Mutating a nanobody against a sponge glutaredoxin domain

The starting design is a 122-residue nanobody docked against a glutaredoxin domain-containing protein from Porifera. Every structure and outcome here comes from prediction, and none has been measured. Numbering runs sequentially along each chain, not by an antibody scheme.

Target: MAAKELVDKILKENKVAVFSKSYCPYCKMAKASLNETGVKYYLMEMEDRPDCDAIQNYLAQLTGGRTVPRVFIGGVCIGGGSETQEMQRSGELVAKLKEVGAL

Starting nanobody: QVQLQESGGGLVQAGDSLRLSCTTSGSSISDYYVGWFRQAPGEEREFGASISFIGLINYADSVKGRFTISRDNAKNTVYLQMNSLKAEDTAVYYCAAVHKFRLRRSRWYDYWGQGTQVTVSS

The predicted pose of the binder on its target:
Amino acid sequence: MAAKELVDKILKENKVAVFSKSYCPYCKMAKASLNETGVKYYLMEMEDRPDCDAIQNYLAQLTGGRTVPRVFIGGVCIGGGSETQEMQRSGELVAKLKEVGAL
Amino acid sequence: QVQLQESGGGLVQAGDSLRLSCTTSGSSISDYYVGWFRQAPGEEREFGASISFIGLINYADSVKGRFTISRDNAKNTVYLQMNSLKAEDTAVYYCAAVHKFRLRRSRWYDYWGQGTQVTVSS
């Protein structure tokens, strides 16, 4: 499955999705912030995938950034680890998770 | 830039149906996450329903099962079909949109329509 088709399917099927590399501190930050809410989310740890570069290239096209993590709520990219943490600290993360029906 | 225009509001009786339209100009609606909100006098604006550019749909509990959101990208329009209307549904209804490439903004929705009045009499 081509990277575009795979990512689009994941975003269509999942109200919350995280594209991540397991060793990345910002990816750990995003996951920690989401975990504090109790939300269930789709997680792809990409570092060992044969199609990792293709997925990151498509994510760059889609979001304007190639870095990990890429965090999606309701199909809209909210950014990476810092943006996710800021939204958690402000209470906006829980509010948006409820709005899209993930909580 | 996109401009949003709501239409289809009016006065109806409880139990009736009504369909609202949110039509875009200046840009195609196909790349937008679109939400419907409502605001009754003296109350805060309330989320009703949303549809993503890839078809993910969500509803507030207060309207689930009665309202249906849909999109017709060829007509640059998102619809809100409202069935089994109640007096509590009386409000100004707004559509709002955000482009799929939204990053690092303080608010979720960048574009708002002017609103259309829906009044449900008992």
């Amino acid at each position: 499955m081509a990277a575009k088709e795979l990512v689009d399917k994941i975003l269509k099927e999942n109200k919350v999705a995280v594209f991540s590399k397991s060793y990345c501190p910002y990816c750990k930050m995003a996951k920690a912030s989401l975990n504090e809410t109790g939300v269930k989310y789709y997680l792809m740890e990409m570092e060992d995938r044969p199609d990792c570069d293709a997925i990151q290239n498509y994510l760059a096209q889609l979001t304007g950034g190639r870095t990990v993590p890429r965090v999606f709520i309701g199909g809209v990219c909210i950014g990476g680890g810092s943006e996710t943490q800021e939204m958690q600290r402000s209470g906006e993360l829980v509010a948006k998770l409820k709005e899209v029906g993930a909580l | 830039q996109v401009q949003l225009q709501e239409s289809g509001g009016g006065l109806v009786q409880a139990g009736d149906s009504l369909r609202l339209s949110c039509t875009t100009s200046g840009s195609s609606i196909s790349d937008y996450y679109v939400g419907w909100f409502r605001q009754a006098p003296g109350e805060e604006r309330e989320f009703g329903a949303s549809i993503s550019f890839i078809g993910l749909i969500n509803y507030a509990d207060s309207v689930k099962g009665r309202f249906t959101i849909s999109r017709d990208n060829a007509k640059n329009t998102v619809y809100l079909q409202m069935n089994s209307l109640k007096a509590e549904d009386t409000a100004v209804y707004y559509c709002a949109a955000v482009h799929k490439f939204r990053l690092r903004r303080s608010r979720w929705y960048d574009y708002w329509g002017q609103g259309t009045q829906v009044t449900v009499s008992s």

In CDR3, the nanobody's Trp108 lies against target Ile73, Val76, Ile78 and Lys96, Phe101 rests on target Leu62 and Thr63, and Tyr109 hydrogen-bonds to target Glu99. In CDR2, Phe53, Ile54 and Leu56 meet target Gly75, Leu11 and Gly74 respectively, while Asn58 hydrogen-bonds to the backbone of target Glu99. Tyr33 of CDR1 covers target Gly74 and Val76, and framework Phe47 leans on target Glu99. Each variant mutates the running best, initially this design, and is compared with it.

1. Tyr33 to Ile with Phe101 to Ala has a negative predicted effect. The rings covered target Gly74, Val76, Leu62 and Thr63, and the variant has no reliable pose. Lost packing is a plausible cause, but the mutations cannot be judged separately.

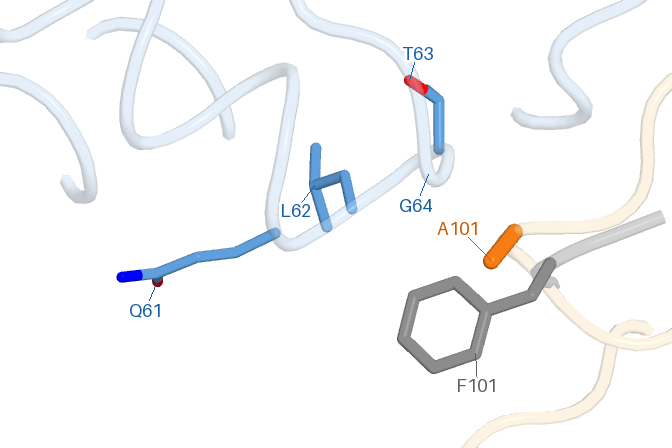
Phe101 to Ala near target Leu62 and Thr63, with the old side chain gray, the new one orange and target residues blue. Here and below, any dashes link polar atoms that lie close in one sampled model; a bond that most other predictions lack is treated as absent in the text.

2. For Phe53 to His, the predicted effect is positive. Histidine keeps the contact with target Gly75, and the nanobody's Arg102 gains one with target Ile78. A smaller, more polar ring may sit better against the exposed backbone of a glycine. His53 is carried forward.

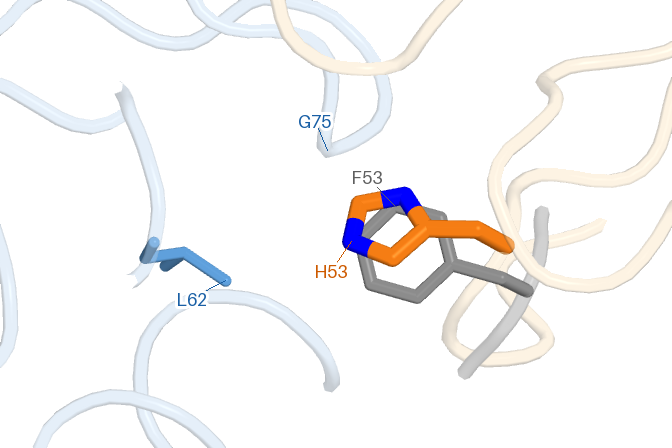
Phe53 to His beside target Leu62 and Gly75.

3. Lys100 to Val is positive in its predicted effect. The backbone hydrogen bond to target Cys77 persists, and valine adds packing on target Gly75 and Val76, although the nanobody's Arg102 leaves target Ile78. Valine is nonpolar and favors extended backbone, which probably suits pairing with this strand. Val100 joins the running best.

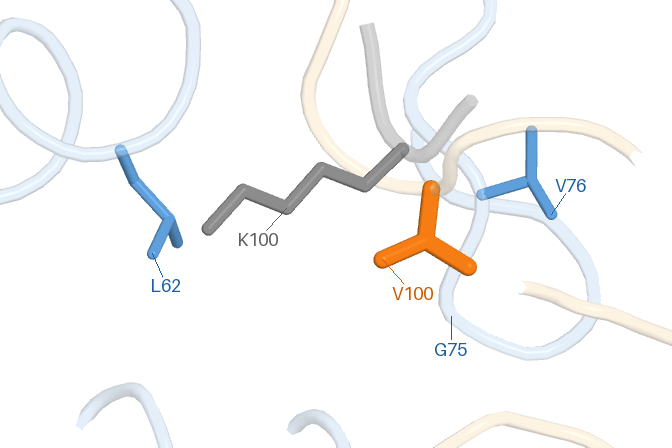
Lys100 to Val near target Leu62, Gly75 and Val76.

4. Combining Leu56 to Ala and Phe101 to Trp gives a strongly negative predicted effect. Leucine lay against target Lys15 and phenylalanine against target Leu62, and now no dependable pose emerges. Alanine may leave a gap, or tryptophan may crowd its neighbors.

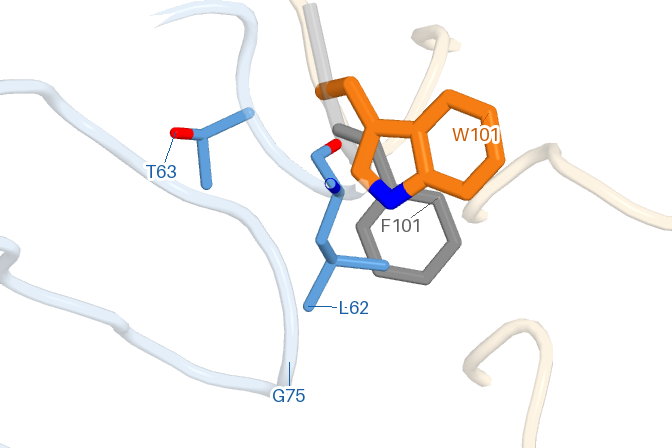
Phe101 to Trp near target Leu62, Thr63 and Gly75.

5. With Ile54 to Val and Gly55 to Glu, the predicted effect is positive. Valine keeps target Lys12 but gives up Leu11, and position 55 has no consistent contact before or after. Glutamate might complement nearby lysines at a distance, but the contacts do not explain the gain. Both mutations are kept.

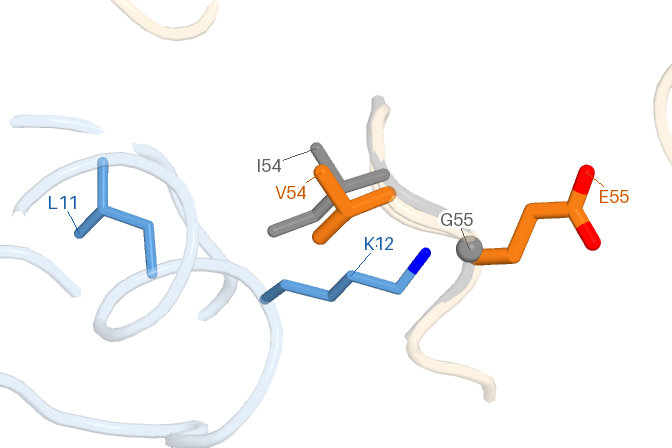
Ile54 to Val and Gly55 to Glu beside target Leu11 and Lys12.

6. Ser106 to Gly produces a negative predicted effect. Serine had no regular partner, and glycine only grazes target Glu92, so the contacts say little. Added flexibility may be unhelpful in this version of CDR3.

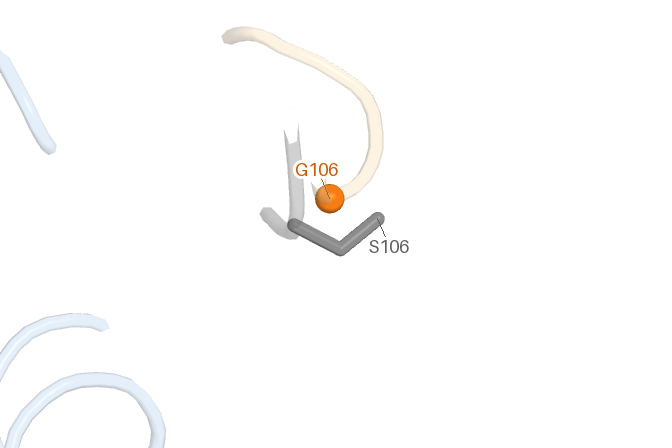
Ser106 to Gly, with no target residue close enough to be drawn.

7. His53 to Phe, Val54 to Ile and Val100 to Lys together have a strongly negative predicted effect. Phe53 shifts from target Gly75 to Leu62, and Ile54 regains target Leu11. Lys100 merely brushes target Leu62, losing valine's packing and the backbone bond to target Cys77. The nanobody's Tyr33, Leu56 and Asn58 also lose contacts, suggesting that the whole binder shifts. Only Glu55 distinguishes this variant from the start, so it cannot sustain the gains alone.

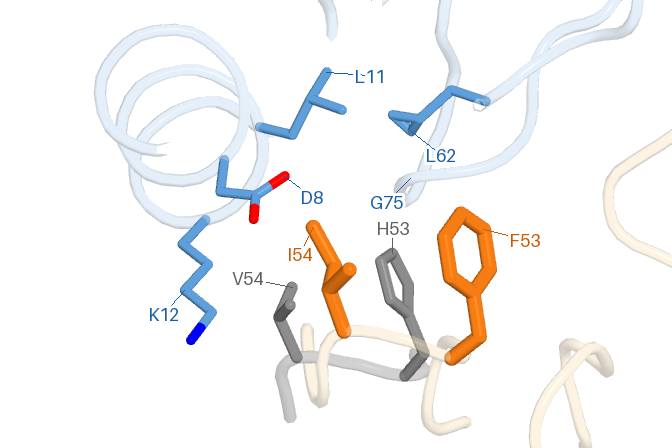
Val54 to Ile and His53 to Phe near target Leu11, Lys12, Leu62 and Gly75.

8. The predicted effect of Phe101 to Met is roughly neutral. Methionine trades target Leu62 for Thr63 and Cys77. Elsewhere, gains by the nanobody's Val54 and Leu56 accompany losses by Tyr33, His53 and Asn58. A flexible hydrophobic chain can apparently replace the ring, but the running best keeps Phe101.

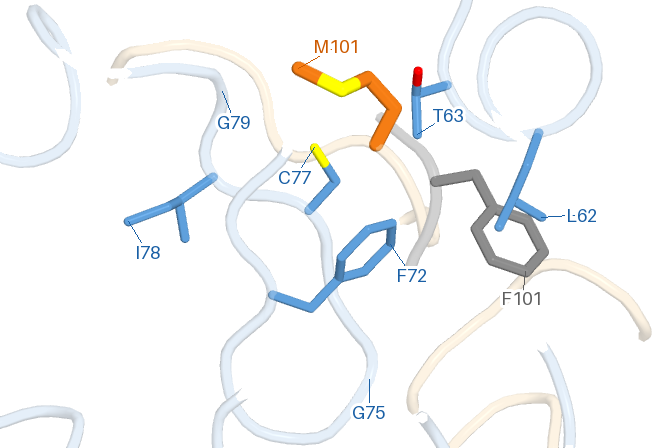
Phe101 to Met near target Leu62, Thr63 and Cys77.

9. Pairing Phe101 to Leu with Trp108 to Tyr has a large negative predicted effect. Phenylalanine touched target Leu62, and tryptophan spanned target Ile73, Val76, Ile78 and Lys96; the variant finds no convincing pose. Tyrosine may cover that greasy patch poorly, though leucine could also contribute.

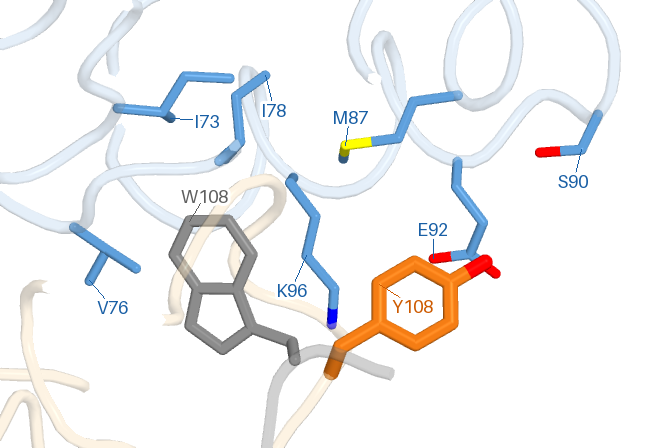
Trp108 to Tyr near target Ile73, Val76, Ile78 and Lys96, with the variant laid onto the earlier design's pose.

10. When the only mutation is Tyr109 to Arg, the predicted effect is strongly negative. Tyrosine both packed against and hydrogen-bonded to target Glu99. Arginine could in principle form a salt bridge there, yet no reliable pose results, which suggests that the ring's shape matters more than an opposite charge.

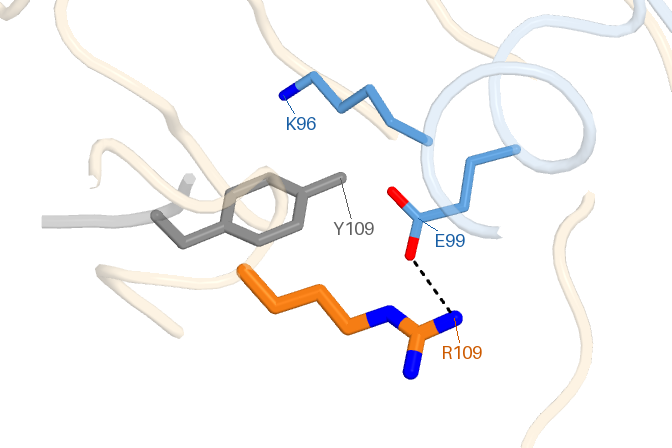
Tyr109 to Arg near target Lys96 and Glu99.

11. Ser52 to Glu, Leu56 to Glu and Leu103 to Trp yield a sharply negative predicted effect. The original residues skimmed target Gly74, rested on target Lys15 and lay against target Cys77, respectively. The variant cannot be placed with confidence. Buried charge or added bulk could be responsible.

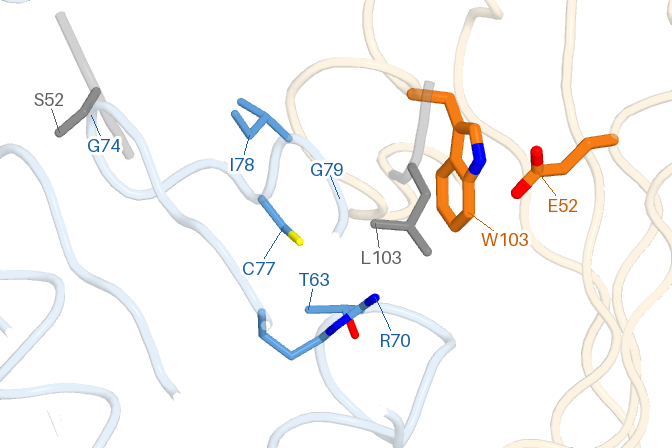
Leu103 to Trp and Ser52 to Glu near target Gly74, Cys77 and Ile78.

12. For Trp108 to Phe, the predicted effect is large and negative. Phenylalanine retains target Val76 and Lys96 but loses Ile73 and Ile78, and a new contact between framework Phe37 and target Glu99 does not compensate. As with tyrosine, a single ring seems too small for this patch.

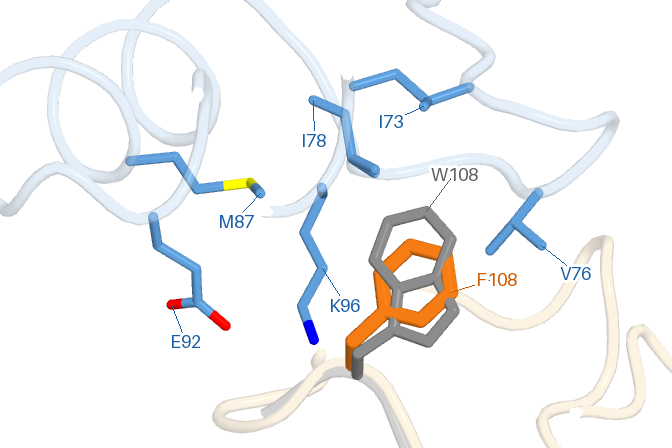
Trp108 to Phe near target Ile73, Val76, Ile78 and Lys96.

13. Tyr33 to Ala, His99 to Gly and Ser106 to Gly have a positive predicted effect. Alanine gives up packing on target Gly74, Val76 and Val100, and only grazes Val76, as position 99 does before and after. Gly106 brushes target Glu92. The nanobody's Val54 gains target Asp8 and Leu11, and Leu56 gains target Gly74, while His53, Asn58 and Val100 shed some packing. Removing bulk may let the loops reseat. All three mutations are carried forward, including Gly106, which was unfavorable alone.

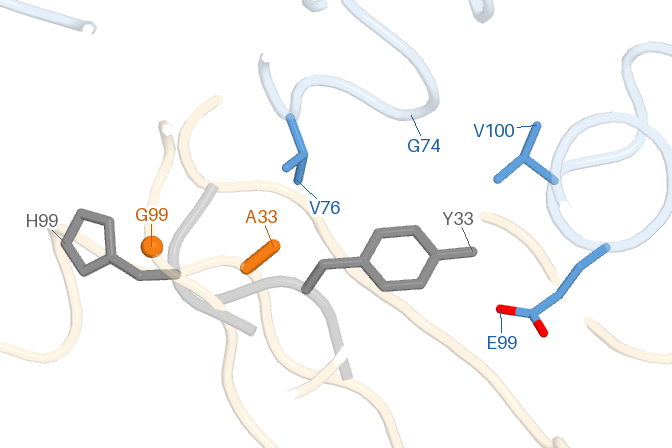
Tyr33 to Ala and His99 to Gly near target Gly74, Val76 and Val100.

14. The predicted effect of Leu56 to Asn with Asn58 to Phe is strongly negative. Asn56 swaps packing on target Lys12, Lys15 and Gly74 for a hydrogen bond to the Lys12 backbone. Phe58 touches target Gly74 and Val100 but cannot keep the bond to the backbone of target Glu99. Each site seems to prefer its original chemistry, though neither is tested alone.

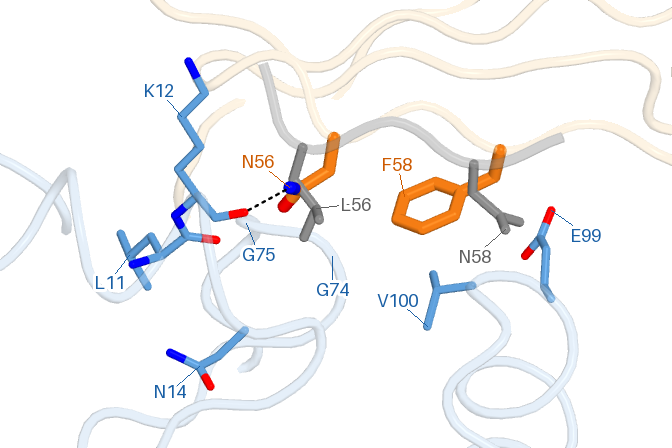
Leu56 to Asn and Asn58 to Phe near target Lys12, Gly74, Glu99 and Val100.

15. Asn58 to Pro plus Tyr109 to Ser is strongly negative in predicted effect, leaving no credible pose. Proline cannot donate asparagine's hydrogen bond to the backbone of target Glu99. Tyr109 was only skimming target Lys96 and Glu99, but its ring may also support CDR3.

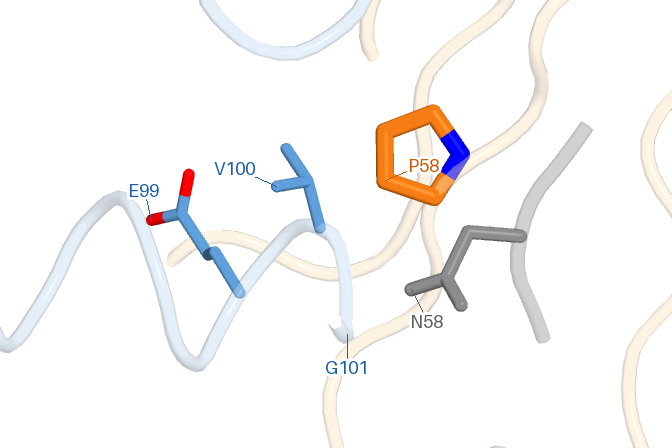
Asn58 to Pro near target Glu99, Val100 and Gly101.

16. Ser52 to Thr has a large negative predicted effect. Both residues lightly touch target Gly74 and Gly75, so the contacts offer no explanation. There may be no room for an extra methyl group, which would also argue against the earlier glutamate.

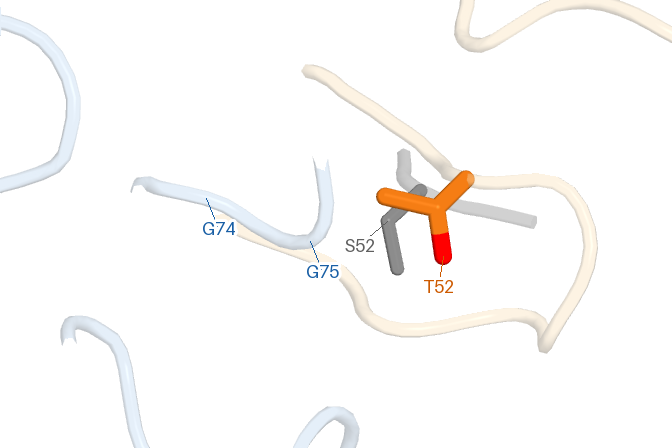
Ser52 to Thr beside target Gly74 and Gly75.

17. With Val54 to Gln, Glu55 to Gly and Phe101 to Ser, the predicted effect is sharply negative. Gln54 keeps target Leu11 and Lys12 but loses Asp8, and Gly55 drops a faint touch on target Lys12. Ser101 exchanges packing on target Thr63, Cys77 and Gly79 for a hydrogen bond to the Thr63 backbone. Lost nonpolar surface is a plausible shared cause.

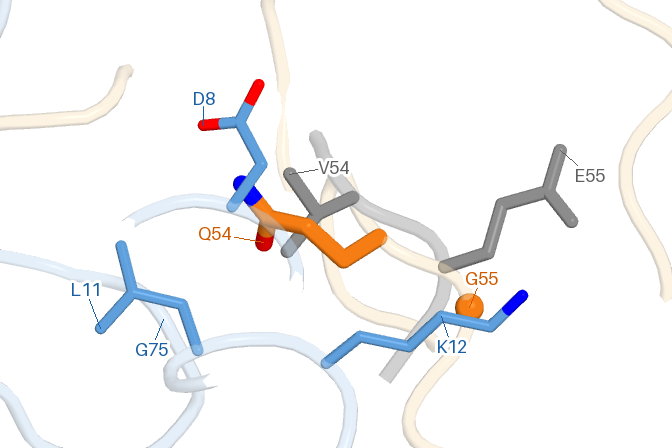
Val54 to Gln and Glu55 to Gly near target Asp8, Leu11 and Lys12.

18. Val54 to Leu gives a negative predicted effect. Leucine meets target Asp8, Leu11 and Lys12 just as valine does, but the nanobody's Leu56 loses target Lys12. The longer side chain may hold CDR2 away from this helix.

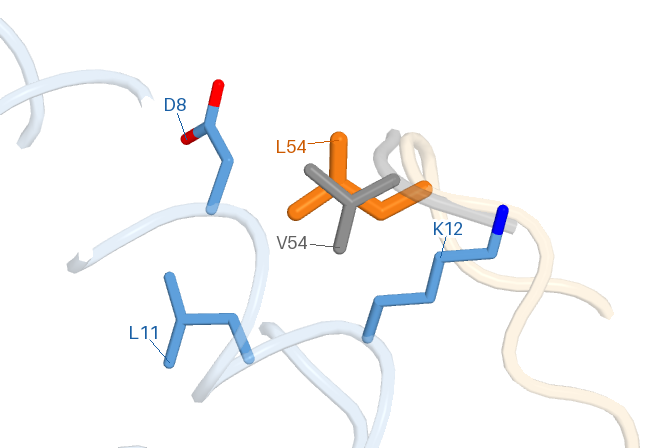
Val54 to Leu against target Asp8, Leu11 and Lys12.

19. For His53 to Ser, Phe101 to Met and Tyr109 to Ser, the predicted effect is strongly negative. No dependable pose remains, where Phe101 had lain on target Thr63, Cys77 and Gly79 and the other two made light contacts. Methionine was tolerated earlier, so suspicion falls on the serines, although the background has since changed.

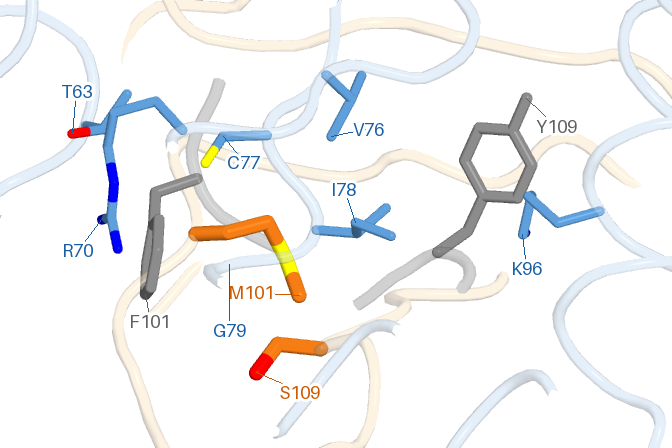
Phe101 to Met and Tyr109 to Ser near target Thr63, Cys77 and Lys96.

The overall best is variant 13, carrying Ala33, His53, Val54, Glu55, Gly99, Val100 and Gly106. Its predicted binding is far better than the start's, and its interface is modelled with confidence.

Final nanobody: QVQLQESGGGLVQAGDSLRLSCTTSGSSISDYAVGWFRQAPGEEREFGASISHVELINYADSVKGRFTISRDNAKNTVYLQMNSLKAEDTAVYYCAAVGVFRLRRGRWYDYWGQGTQVTVSS

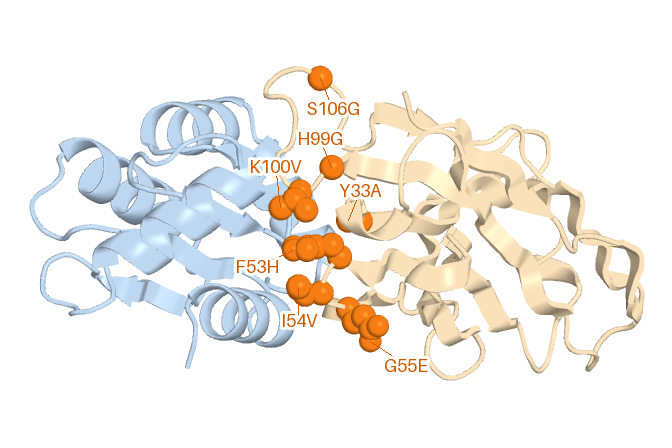
The whole final complex, with the target pale blue, the nanobody pale orange and side chains that differ from the start as orange spheres.

The predictions favor a binder built around the target's Val76 to Ile78 strand. Nanobody Trp108 supplies the broad aromatic surface needed over target Ile73, Val76, Ile78 and Lys96. Positions 100 and 102 pair backbone to backbone with target Cys77, with valine preferred to lysine at 100, and position 101 suits phenylalanine or methionine. At the edge, nanobody Arg102 and Arg104 form salt bridges with target Glu92 and Glu86, though neither was varied.

In CDR2, the predictions favor serine at 52, histidine at 53 and a compact valine at 54, against the target helix bearing Leu11. Nonpolar Leu56 and hydrogen-bonding Asn58 appear worth keeping, as does Tyr109 in CDR3, while small residues at 33, 99 and 106 help as a set. The predictions disfavor a smaller ring at 108, arginine at 109, added bulk at 52 or 54, and combinations that trade nonpolar packing for a lone hydrogen bond.